The target is a winged helix-turn-helix transcriptional regulator from an Actinomycetes bacterium.

Target sequence: MGDPSRLRILELLRGEGELAVGDLVARLGLAQPKVSNHLACLRWCGFVASRREQRAVYYRIPDKRVVDMLGLAHALLEDNEEHVAACCRIEER

Starting antibody Fv, with each chain numbered sequentially: VH: QVQLQQSGPELVRPGASVKISCKASGYDVGYRSLNWVKQRPGQGLEWIGWIVIAYGTSKYNEKFKGKATLTVDKSSSTAFMQLSSLTSEDSAVYFCATSYNRALIYWGQGTTVTVSS VL: DIVMTQAAFSNPVTLGTSASISCRSSKSLVDSSGNNYLYWYLQRPGQSPQLLIYRASNRASGVPDRFSGSGSGTDFALRISRVEAEDVGVYYCGQGFEEPYTFGTGTKLELK

The predicted pose of the binder on its target:
Amino acid sequence: MGDPSRLRILELLRGEGELAVGDLVARLGLAQPKVSNHLACLRWCGFVASRREQRAVYYRIPDKRVVDMLGLAHALLEDNEEHVAACCRIEER
Amino acid sequence: QVQLQQSGPELVRPGASVKISCKASGYDVGYRSLNWVKQRPGQGLEWIGWIVIAYGTSKYNEKFKGKATLTVDKSSSTAFMQLSSLTSEDSAVYFCATSYNRALIYWGQGTTVTVSS
Amino acid sequence: DIVMTQAAFSNPVTLGTSASISCRSSKSLVDSSGNNYLYWYLQRPGQSPQLLIYRASNRASGVPDRFSGSGSGTDFALRISRVEAEDVGVYYCGQGFEEPYTFGTGTKLELK
Repeated sequence: MGDPSRLRILELLRGEGELAVGDLVARLGLAQPKVSNHLACLRWCGFVASRREQRAVYYRIPDKRVVDMLGLAHALLEDNEEHVAACCRIEER
Repeated sequence: QVQLQQSGPELVRPGASVKISCKASGYDVGYRSLNWVKQRPGQGLEWIGWIVIAYGTSKYNEKFKGKATLTVDKSSSTAFMQLSSLTSEDSAVYFCATSYNRALIYWGQGTTVTVSS
Repeated sequence: DIVMTQAAFSNPVTLGTSASISCRSSKSLVDSSGNNYLYWYLQRPGQSPQLLIYRASNRASGVPDRFSGSGSGTDFALRISRVEAEDVGVYYCGQGFEEPYTFGTGTKLELK
């Protein structure tokens, strides 16, 4: 959950629904082995579930609480946009 | 609950370029693929490609590589499509549309591009 | 690319009767789980396309129950019971099975 790439995977699945590994690779611009490794970790932690098709594995967020948590986090960032931006600049030393 | 507002009509000459916009607002819009679709007068729909506003990544239908260039301004949540080397075959209505589970659910109002000598 | 084939016009219909619009794909759109990646859109005059049916047979939110989708694999149909004046427009089938996503050329629903 703290890895930026894992968060981005969850954001895509929340926003676009169920996606195959290749769909995630194309949208993230990351190498497929990296995306697959992140998905394995997310599945181990219960944040994503998979289903197999003949030539692809599709992923989704199975738990509504994960969907809601991402939505709440996004809403908080929008409400505090000015403060968050300033904070990030300070930490980028 | 997603809204897509497109820029107004464009009248341009052959050989020129045009850049049209699609401003997105609403739930999760930045994390969905924003698709561009071409409709020529009295004809069907052609998928041009998609762009993800949050990440700036894009993918094109091979047919439109070199014709269309997709970009974003993340701060304004606005996607852009530039069409280059315009010909009369580029005269069309262009839609932006978001997808969920591969369906194009929310559509902009369309932008008419007219290429006229 | 998957070719989606529709007739340009439906048989003209009388208000209150049923209409049926066919769509054929050049490749099967069903996955091993039985999901058909076939979608129906309506474009009323002067408007943007509107999603009617997703995954071949599921009505989108707010779509009246007089619209129903059927079919599997390569052959699909949209049925409109009790046609109303607001149903006039062009109906497109589209596939979401693989990129590039492709659409039929549209079938115009005409009233007698």

All structures and outcomes here are computed rather than measured, and real binding may differ.

The first trial changes heavy-chain arginine 102 to phenylalanine and light-chain serine 32 to lysine. The arginine forms a salt bridge with target Asp23 and a hydrogen bond with target Tyr58, while the serine hydrogen-bonds to target Glu53. The predicted verdict is neutral for binding, so the starting antibody remains the working design. Phe102 lies against target Leu19, Asp23 and Tyr58, and Lys32 keeps a backbone hydrogen bond to Glu53. New packing may compensate for the lost polar bonds.

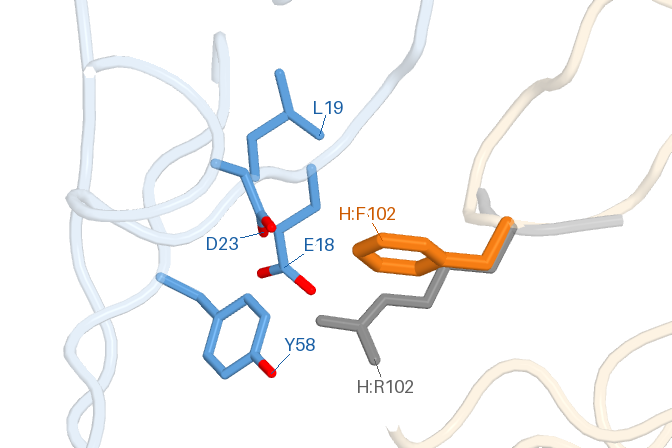
Heavy-chain arginine 102 to phenylalanine near target Leu19, Asp23 and Tyr58, with the old side chain gray, the new one orange and target residues blue. Only one of the repeated predictions is pictured each time, with dashes for its possible hydrogen bonds; the text counts only contacts that most of the models share.

The next trial changes heavy-chain serine 33 to tyrosine and tyrosine 100 to proline. Ser33 hydrogen-bonds to target Glu16 and Arg27, and Tyr100 covers target Gly15, Glu16 and Gly17. The computed call is much worse, and no reliable complex emerges. A bulky ring may not fit the serine's site, and proline restricts the loop backbone, but either mutation could be responsible.

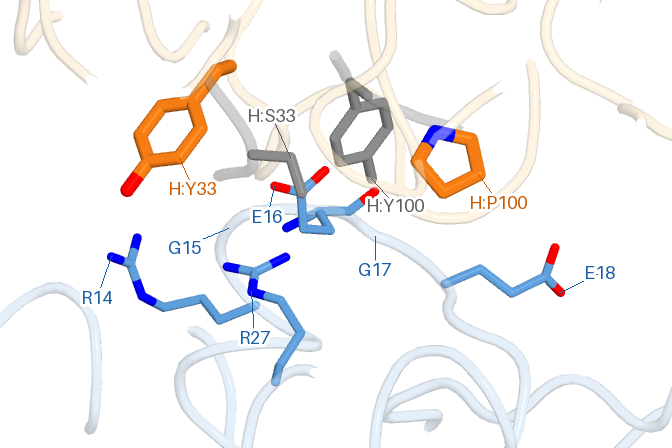
Heavy-chain serine 33 to tyrosine and tyrosine 100 to proline, with target Gly15, Glu16, Gly17 and Arg27.

Heavy-chain tyrosine 27, which rests against target Arg14, is changed to histidine, and heavy-chain arginine 102, the partner of target Asp23 and Tyr58, to leucine. The pair probably makes no difference to predicted binding and is not kept. His27 hydrogen-bonds to Arg14, while Leu102 makes no lasting contact. As in the first trial, the arginine's bonds appear dispensable.

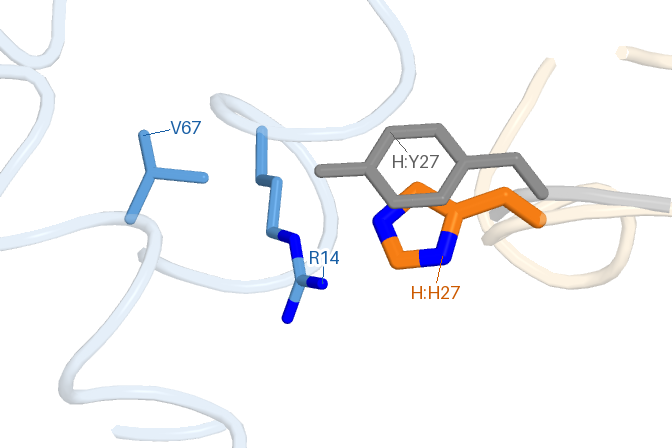
Heavy-chain tyrosine 27 to histidine, with target Arg14 and Val67.

Heavy-chain tyrosine 100 to tryptophan is combined with light-chain aspartate 31 to serine. The tyrosine lies over target residues 15 to 17, and the aspartate forms a salt bridge with target Arg51 while sitting near the like-charged target Glu53. This binder is predicted to fall far short of the working design. Its placement is uncertain, and the cause could be the larger ring, the missing charge or both.

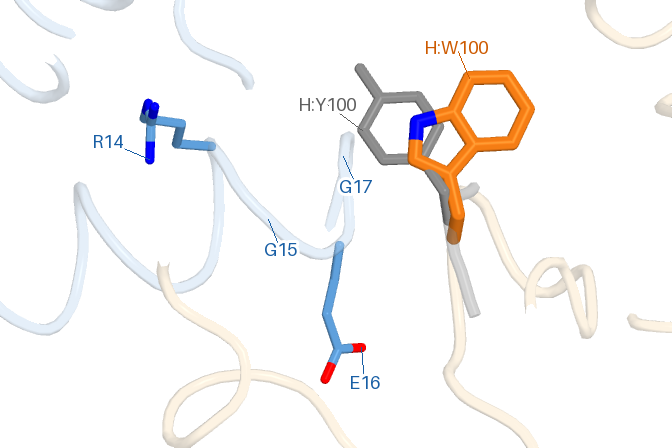
Heavy-chain tyrosine 100 to tryptophan, with target Arg14 through Gly17.

Heavy-chain tyrosine 100 to tryptophan is tried again, now with heavy-chain threonine 57 to serine. The threonine touches target Arg27 and hydrogen-bonds to its backbone. The modelled verdict is destabilizing for binding. Ser57 preserves the threonine's contacts, but Trp100 only grazes target Gly15 and Glu16. Elsewhere, heavy-chain Asp28 loses packing with target Arg14 and light-chain Ser32 loses a hydrogen bond to target Glu53, although light-chain Arg55 gains a salt bridge with target Glu18. Tryptophan is the likelier culprit, since it seems to fit this glycine-rich surface less closely than tyrosine.

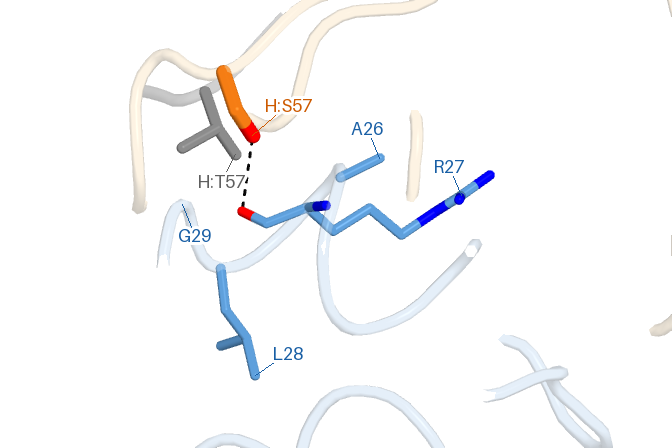
Heavy-chain threonine 57 to serine, with target Ala26 through Gly29.

The following trial changes heavy-chain tyrosine 31 to asparagine and tyrosine 100 to glycine. Tyr31 contacts target Glu11 and His74, and Tyr100 covers target residues 15 to 17. The predicted call is far worse, with no dependable binding position. Removing both rings plausibly sacrifices too much contact surface, and glycine may also loosen the loop.

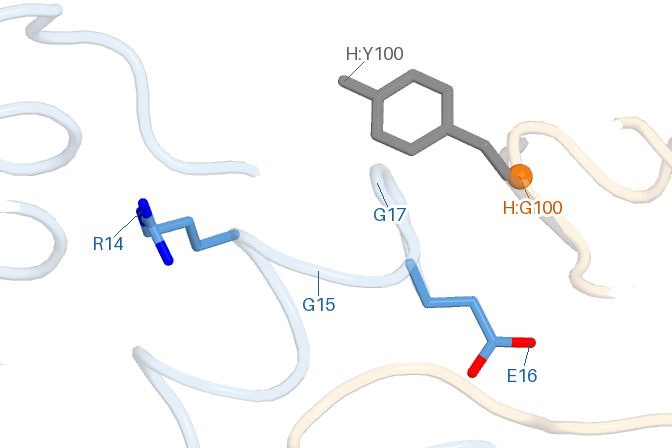
Heavy-chain tyrosine 100 to glycine, laid onto the earlier design's pose, with target Arg14 through Gly17.

Heavy-chain arginine 32 is changed to glutamine and tyrosine 55 to arginine. Arg32 hydrogen-bonds to the backbone of target Gly15, and Tyr55 leans on target Arg8 and Leu12. Modelled binding is probably unchanged, and neither mutation is carried forward. Gln32 keeps the backbone bond, which suggests that it needs no positive charge. Arg55 bonds to the backbone of target Leu28 but approaches the like-charged Arg8. Heavy-chain Tyr31 now touches Arg8 and Leu12, perhaps replacing the lost packing.

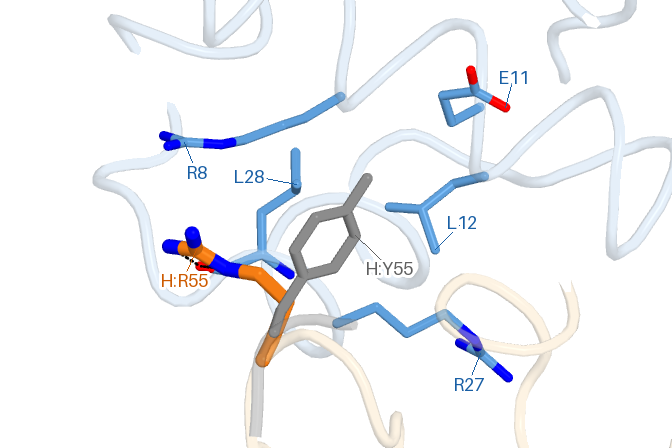
Heavy-chain tyrosine 55 to arginine, with target Arg8, Leu12 and Leu28.

Heavy-chain tyrosine 55 to serine alters the same contact with target Arg8 and Leu12, this time alone. The variant underperforms the working design in the prediction and cannot be placed with confidence. Since arginine was tolerated, albeit with a second mutation, the position may need a side chain long enough to reach the target, whether aromatic or not.

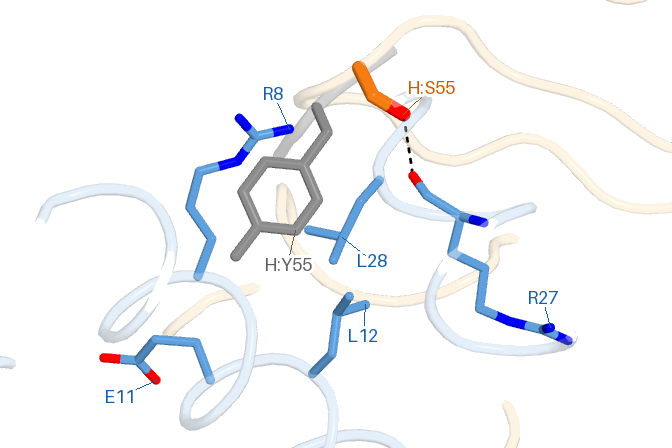
Heavy-chain tyrosine 55 to serine, with target Arg8, Leu12 and Leu28.

The next mutation is heavy-chain glycine 30 to arginine, at a position in the first heavy-chain binding loop that has no stable contact with the target. The computed verdict is stabilizing for binding, and this variant becomes the working design. Arg30 forms a salt bridge with Glu78 on a target helix, while heavy-chain Asp28 loses its salt bridge and packing with target Arg14. The long, positive side chain apparently gains more from this acidic surface than is lost nearby.

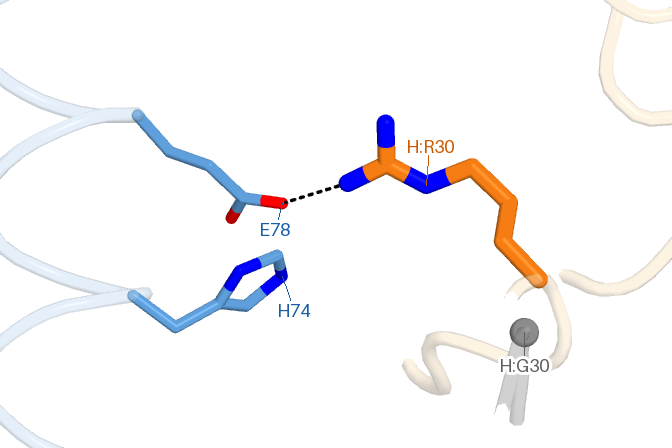
Heavy-chain glycine 30 to arginine, with target His74 and Glu78.

With heavy-chain Arg30 in place, heavy-chain threonine 57 to serine is paired with heavy-chain asparagine 101 to glycine. Thr57 bonds to the backbone of target Arg27. Asn101 makes a backbone-to-backbone hydrogen bond with target Glu16 and also bonds to the backbone of target Glu18. The modelled call is much worse, and no trustworthy pose results. Because Ser57 kept its contacts earlier, suspicion falls on the glycine, which removes a polar side chain and may make the loop too flexible.

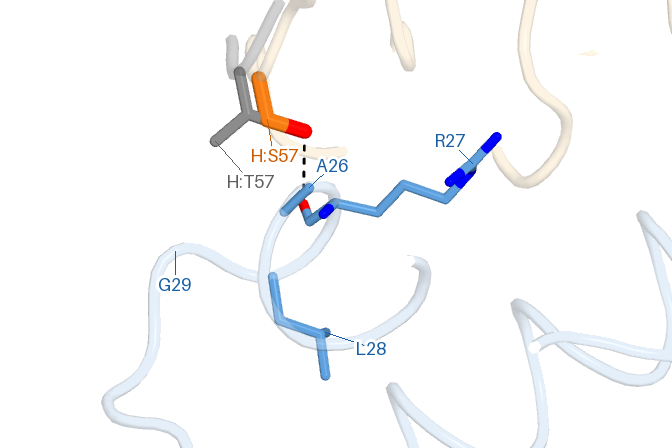
Heavy-chain threonine 57 to serine, with target Ala26 through Gly29.

Heavy-chain tyrosine 31, now resting against target Glu11, is changed to lysine, and heavy-chain arginine 32, bonded to the backbone of target Gly15, to glutamine. The pair probably improves predicted binding, and both mutations enter the working design. Lys31 still lies against Glu11 and adds a salt bridge to it. Gln32 touches target Gly15 and Glu16 without the backbone bond. Heavy-chain Asp28 regains its salt bridge with target Arg14, while heavy-chain Tyr55 loses contact with target Leu12. The new charge pair is an attractive explanation, though the lysine is never tested alone.

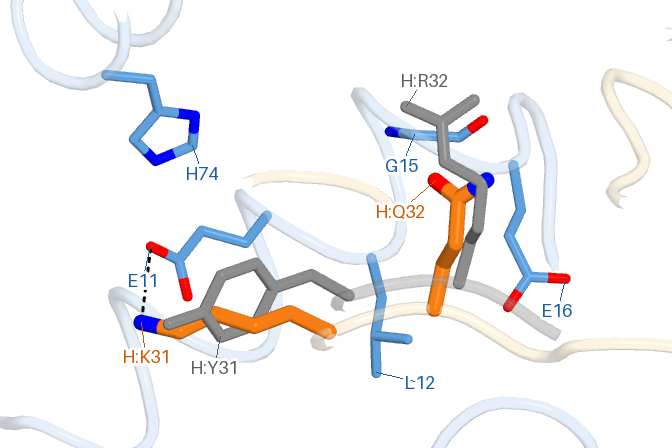
Heavy-chain tyrosine 31 to lysine and arginine 32 to glutamine, with target Glu11, Gly15 and Glu16.

The next trial changes heavy-chain aspartate 28 to serine and light-chain serine 33 to tryptophan. The aspartate pairs with target Arg14, and the serine only brushes target Arg51 and Glu53. This binder is predicted to outperform the working design and replaces it, carrying both mutations forward. Ser28 hydrogen-bonds to target Arg14 and His74. Trp33 lies against Arg51 and bonds to the backbone of target Arg52. Heavy-chain Arg30 gains a salt bridge with target Glu81, and heavy-chain Gln32 bonds to the target Gly15 backbone. A neutral serine may suit the nearby acidic helix, and the large ring may fill unused space beside the target strand, but their contributions cannot be separated.

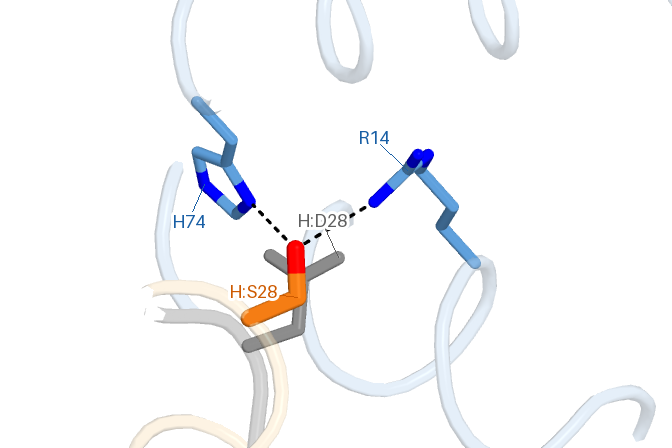
Heavy-chain aspartate 28 to serine, with target Arg14 and His74.

Heavy-chain serine 33 to isoleucine changes a residue that hydrogen-bonds to target Glu16 through both backbone and side chain. The predicted verdict is strongly destabilizing for binding, with no convincing complex. Isoleucine has no hydroxyl and brings branched, nonpolar bulk next to a carboxylate. Together with the earlier tyrosine variant, this suggests a tight, polar site.

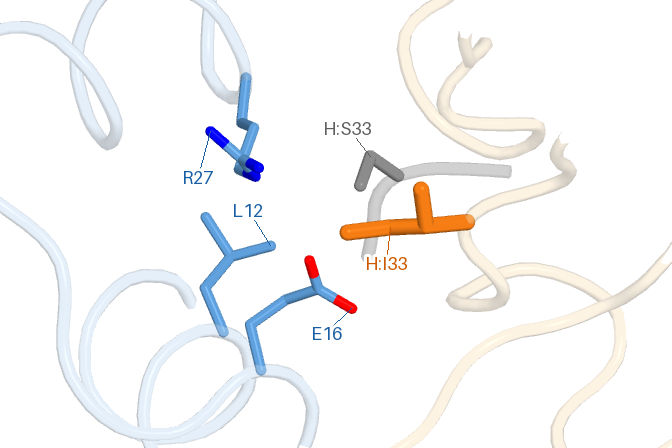
Heavy-chain serine 33 to isoleucine, with target Leu12, Glu16 and Arg27.

Heavy-chain serine 99 is changed to tyrosine and arginine 102 to asparagine. In the working design, Ser99 lightly touches target Gly15 and Glu16, and Arg102 hydrogen-bonds to target Tyr58. The computed call is far worse, and the pose is unresolved. Position 102 accepted other residues earlier, so crowding by the ring at position 99 is the more plausible cause.

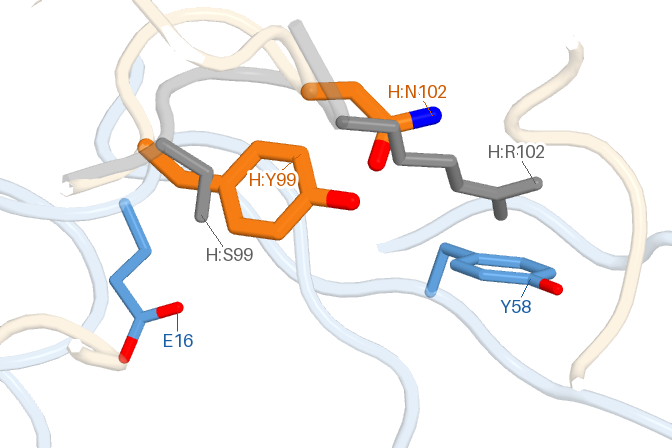
Heavy-chain serine 99 to tyrosine and arginine 102 to asparagine, laid onto the earlier design's pose, with target Glu16 and Tyr58.

Heavy-chain serine 99, at the edge of target Glu16, is next changed to lysine, and light-chain aspartate 31, the partner of target Arg51, to tyrosine. The pair probably impairs modelled binding severely. Lys99 touches Glu16 without forming a salt bridge, and Tyr31 bonds to target Tyr58 instead of Arg51. Light-chain Trp33 and heavy-chain Gln32 find new contacts, but heavy-chain Ser28 loses its hydrogen bonds and heavy-chain Arg30 its bridge to target Glu81. The antibody seems to shift on the target, giving up more than it gains.

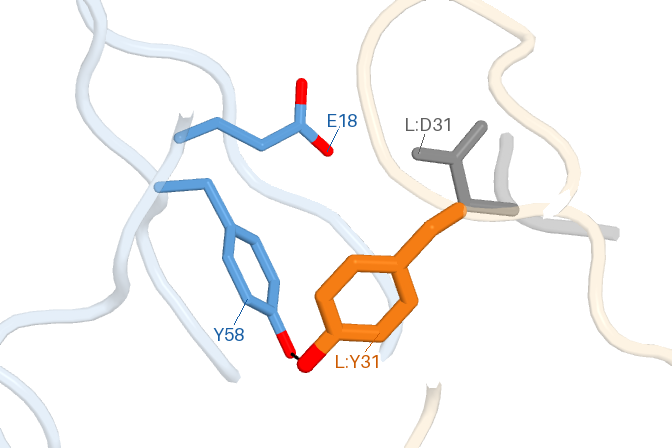
Light-chain aspartate 31 to tyrosine, with the old binder laid onto the new pose, near target Glu18 and Tyr58.

Another trial changes heavy-chain asparagine 101 to methionine and light-chain serine 32 to valine. The asparagine bonds to the backbone of target Glu16 and Glu18, and the serine to target Glu53. The variant is predicted to perform far below the working design. The backbone of Met101 now bonds to target Gly15, and that of Val32 to target Arg51. Some hydrogen bonds appear elsewhere, but heavy-chain Ser28, Arg30 and Gln32 lose their bonds to target Arg14, Glu81 and Gly15, respectively. The nonpolar replacements may let the loops slip out of register.

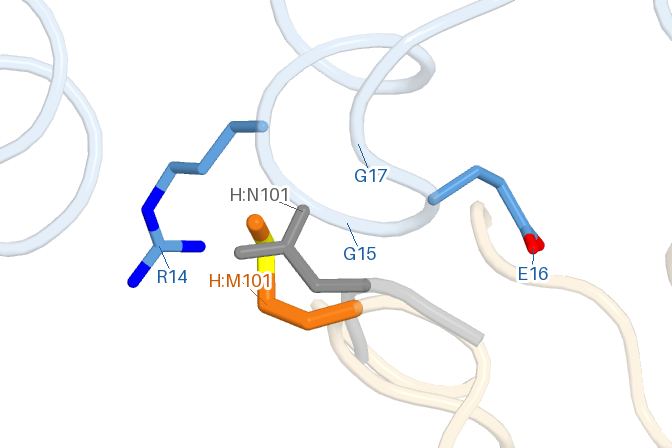
Heavy-chain asparagine 101 to methionine, with the old binder laid onto the new pose, near target Arg14 through Gly17.

Heavy-chain serine 33 is changed to glycine and serine 99 to glutamine. The former hydrogen-bonds to target Glu16, and the latter sits just beside that residue. The modelled verdict is strongly destabilizing for binding, and no credible pose is found. Glycine is small but lacks the hydroxyl, while glutamine may be too long for position 99. Either could disturb the fit around Glu16.

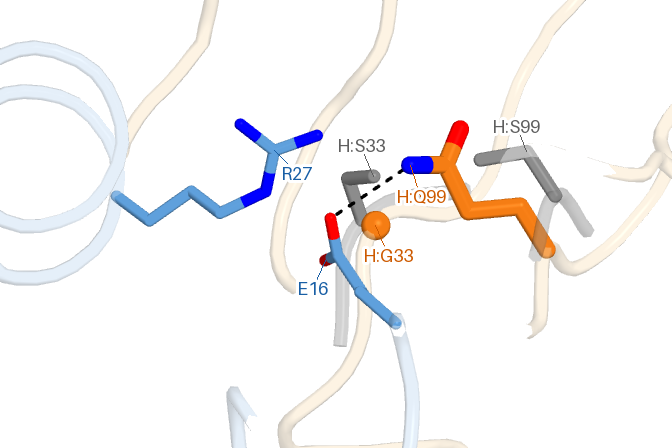
Heavy-chain serine 33 to glycine and serine 99 to glutamine, with target Glu16 and Arg27.

The best design carries heavy-chain Ser28, Arg30, Lys31 and Gln32 together with light-chain Trp33. It is predicted to bind much better than the starting antibody, with a confidently modelled interface.

Final sequence: VH: QVQLQQSGPELVRPGASVKISCKASGYSVRKQSLNWVKQRPGQGLEWIGWIVIAYGTSKYNEKFKGKATLTVDKSSSTAFMQLSSLTSEDSAVYFCATSYNRALIYWGQGTTVTVSS VL: DIVMTQAAFSNPVTLGTSASISCRSSKSLVDSWGNNYLYWYLQRPGQSPQLLIYRASNRASGVPDRFSGSGSGTDFALRISRVEAEDVGVYYCGQGFEEPYTFGTGTKLELK

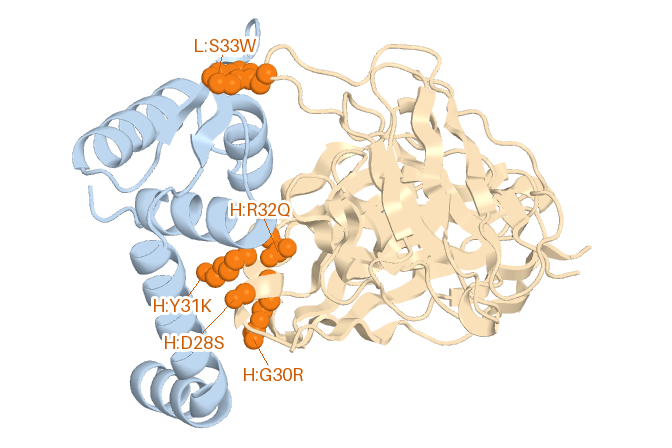
The final complex, with the target pale blue, the binder pale orange and side chains that differ from the start as orange spheres.

The predictions favor a binder that fits closely around target Gly15 to Glu18. Heavy-chain Ser33 supplies a small hydroxyl side chain for Glu16, Tyr100 a flat ring over the glycines, Asn101 hydrogen bonds to the target backbone, and Ser99 little bulk. Every variant altering one of these positions fares worse in the models, although only Ser33 is tested alone.

Around that center, the predictions favor long, positive side chains at heavy-chain positions 30 and 31, facing the target's Glu78, Glu81 and Glu11, and neutral hydrogen-bonding residues at 28 and 32. Heavy-chain position 55 appears to need reach toward target Arg8 and Leu28, while heavy-chain Trp50, Val52 and Thr57 hold target Arg27 and position 102 is comparatively tolerant. On the target strand, the favored design uses light-chain Asp31 and Trp33 against Arg51, and light-chain Ser32 against Glu53. The changes to avoid, according to the models, are added bulk near target Glu16, removal of the polar groups that bond there, and glycine or proline at heavy-chain position 100.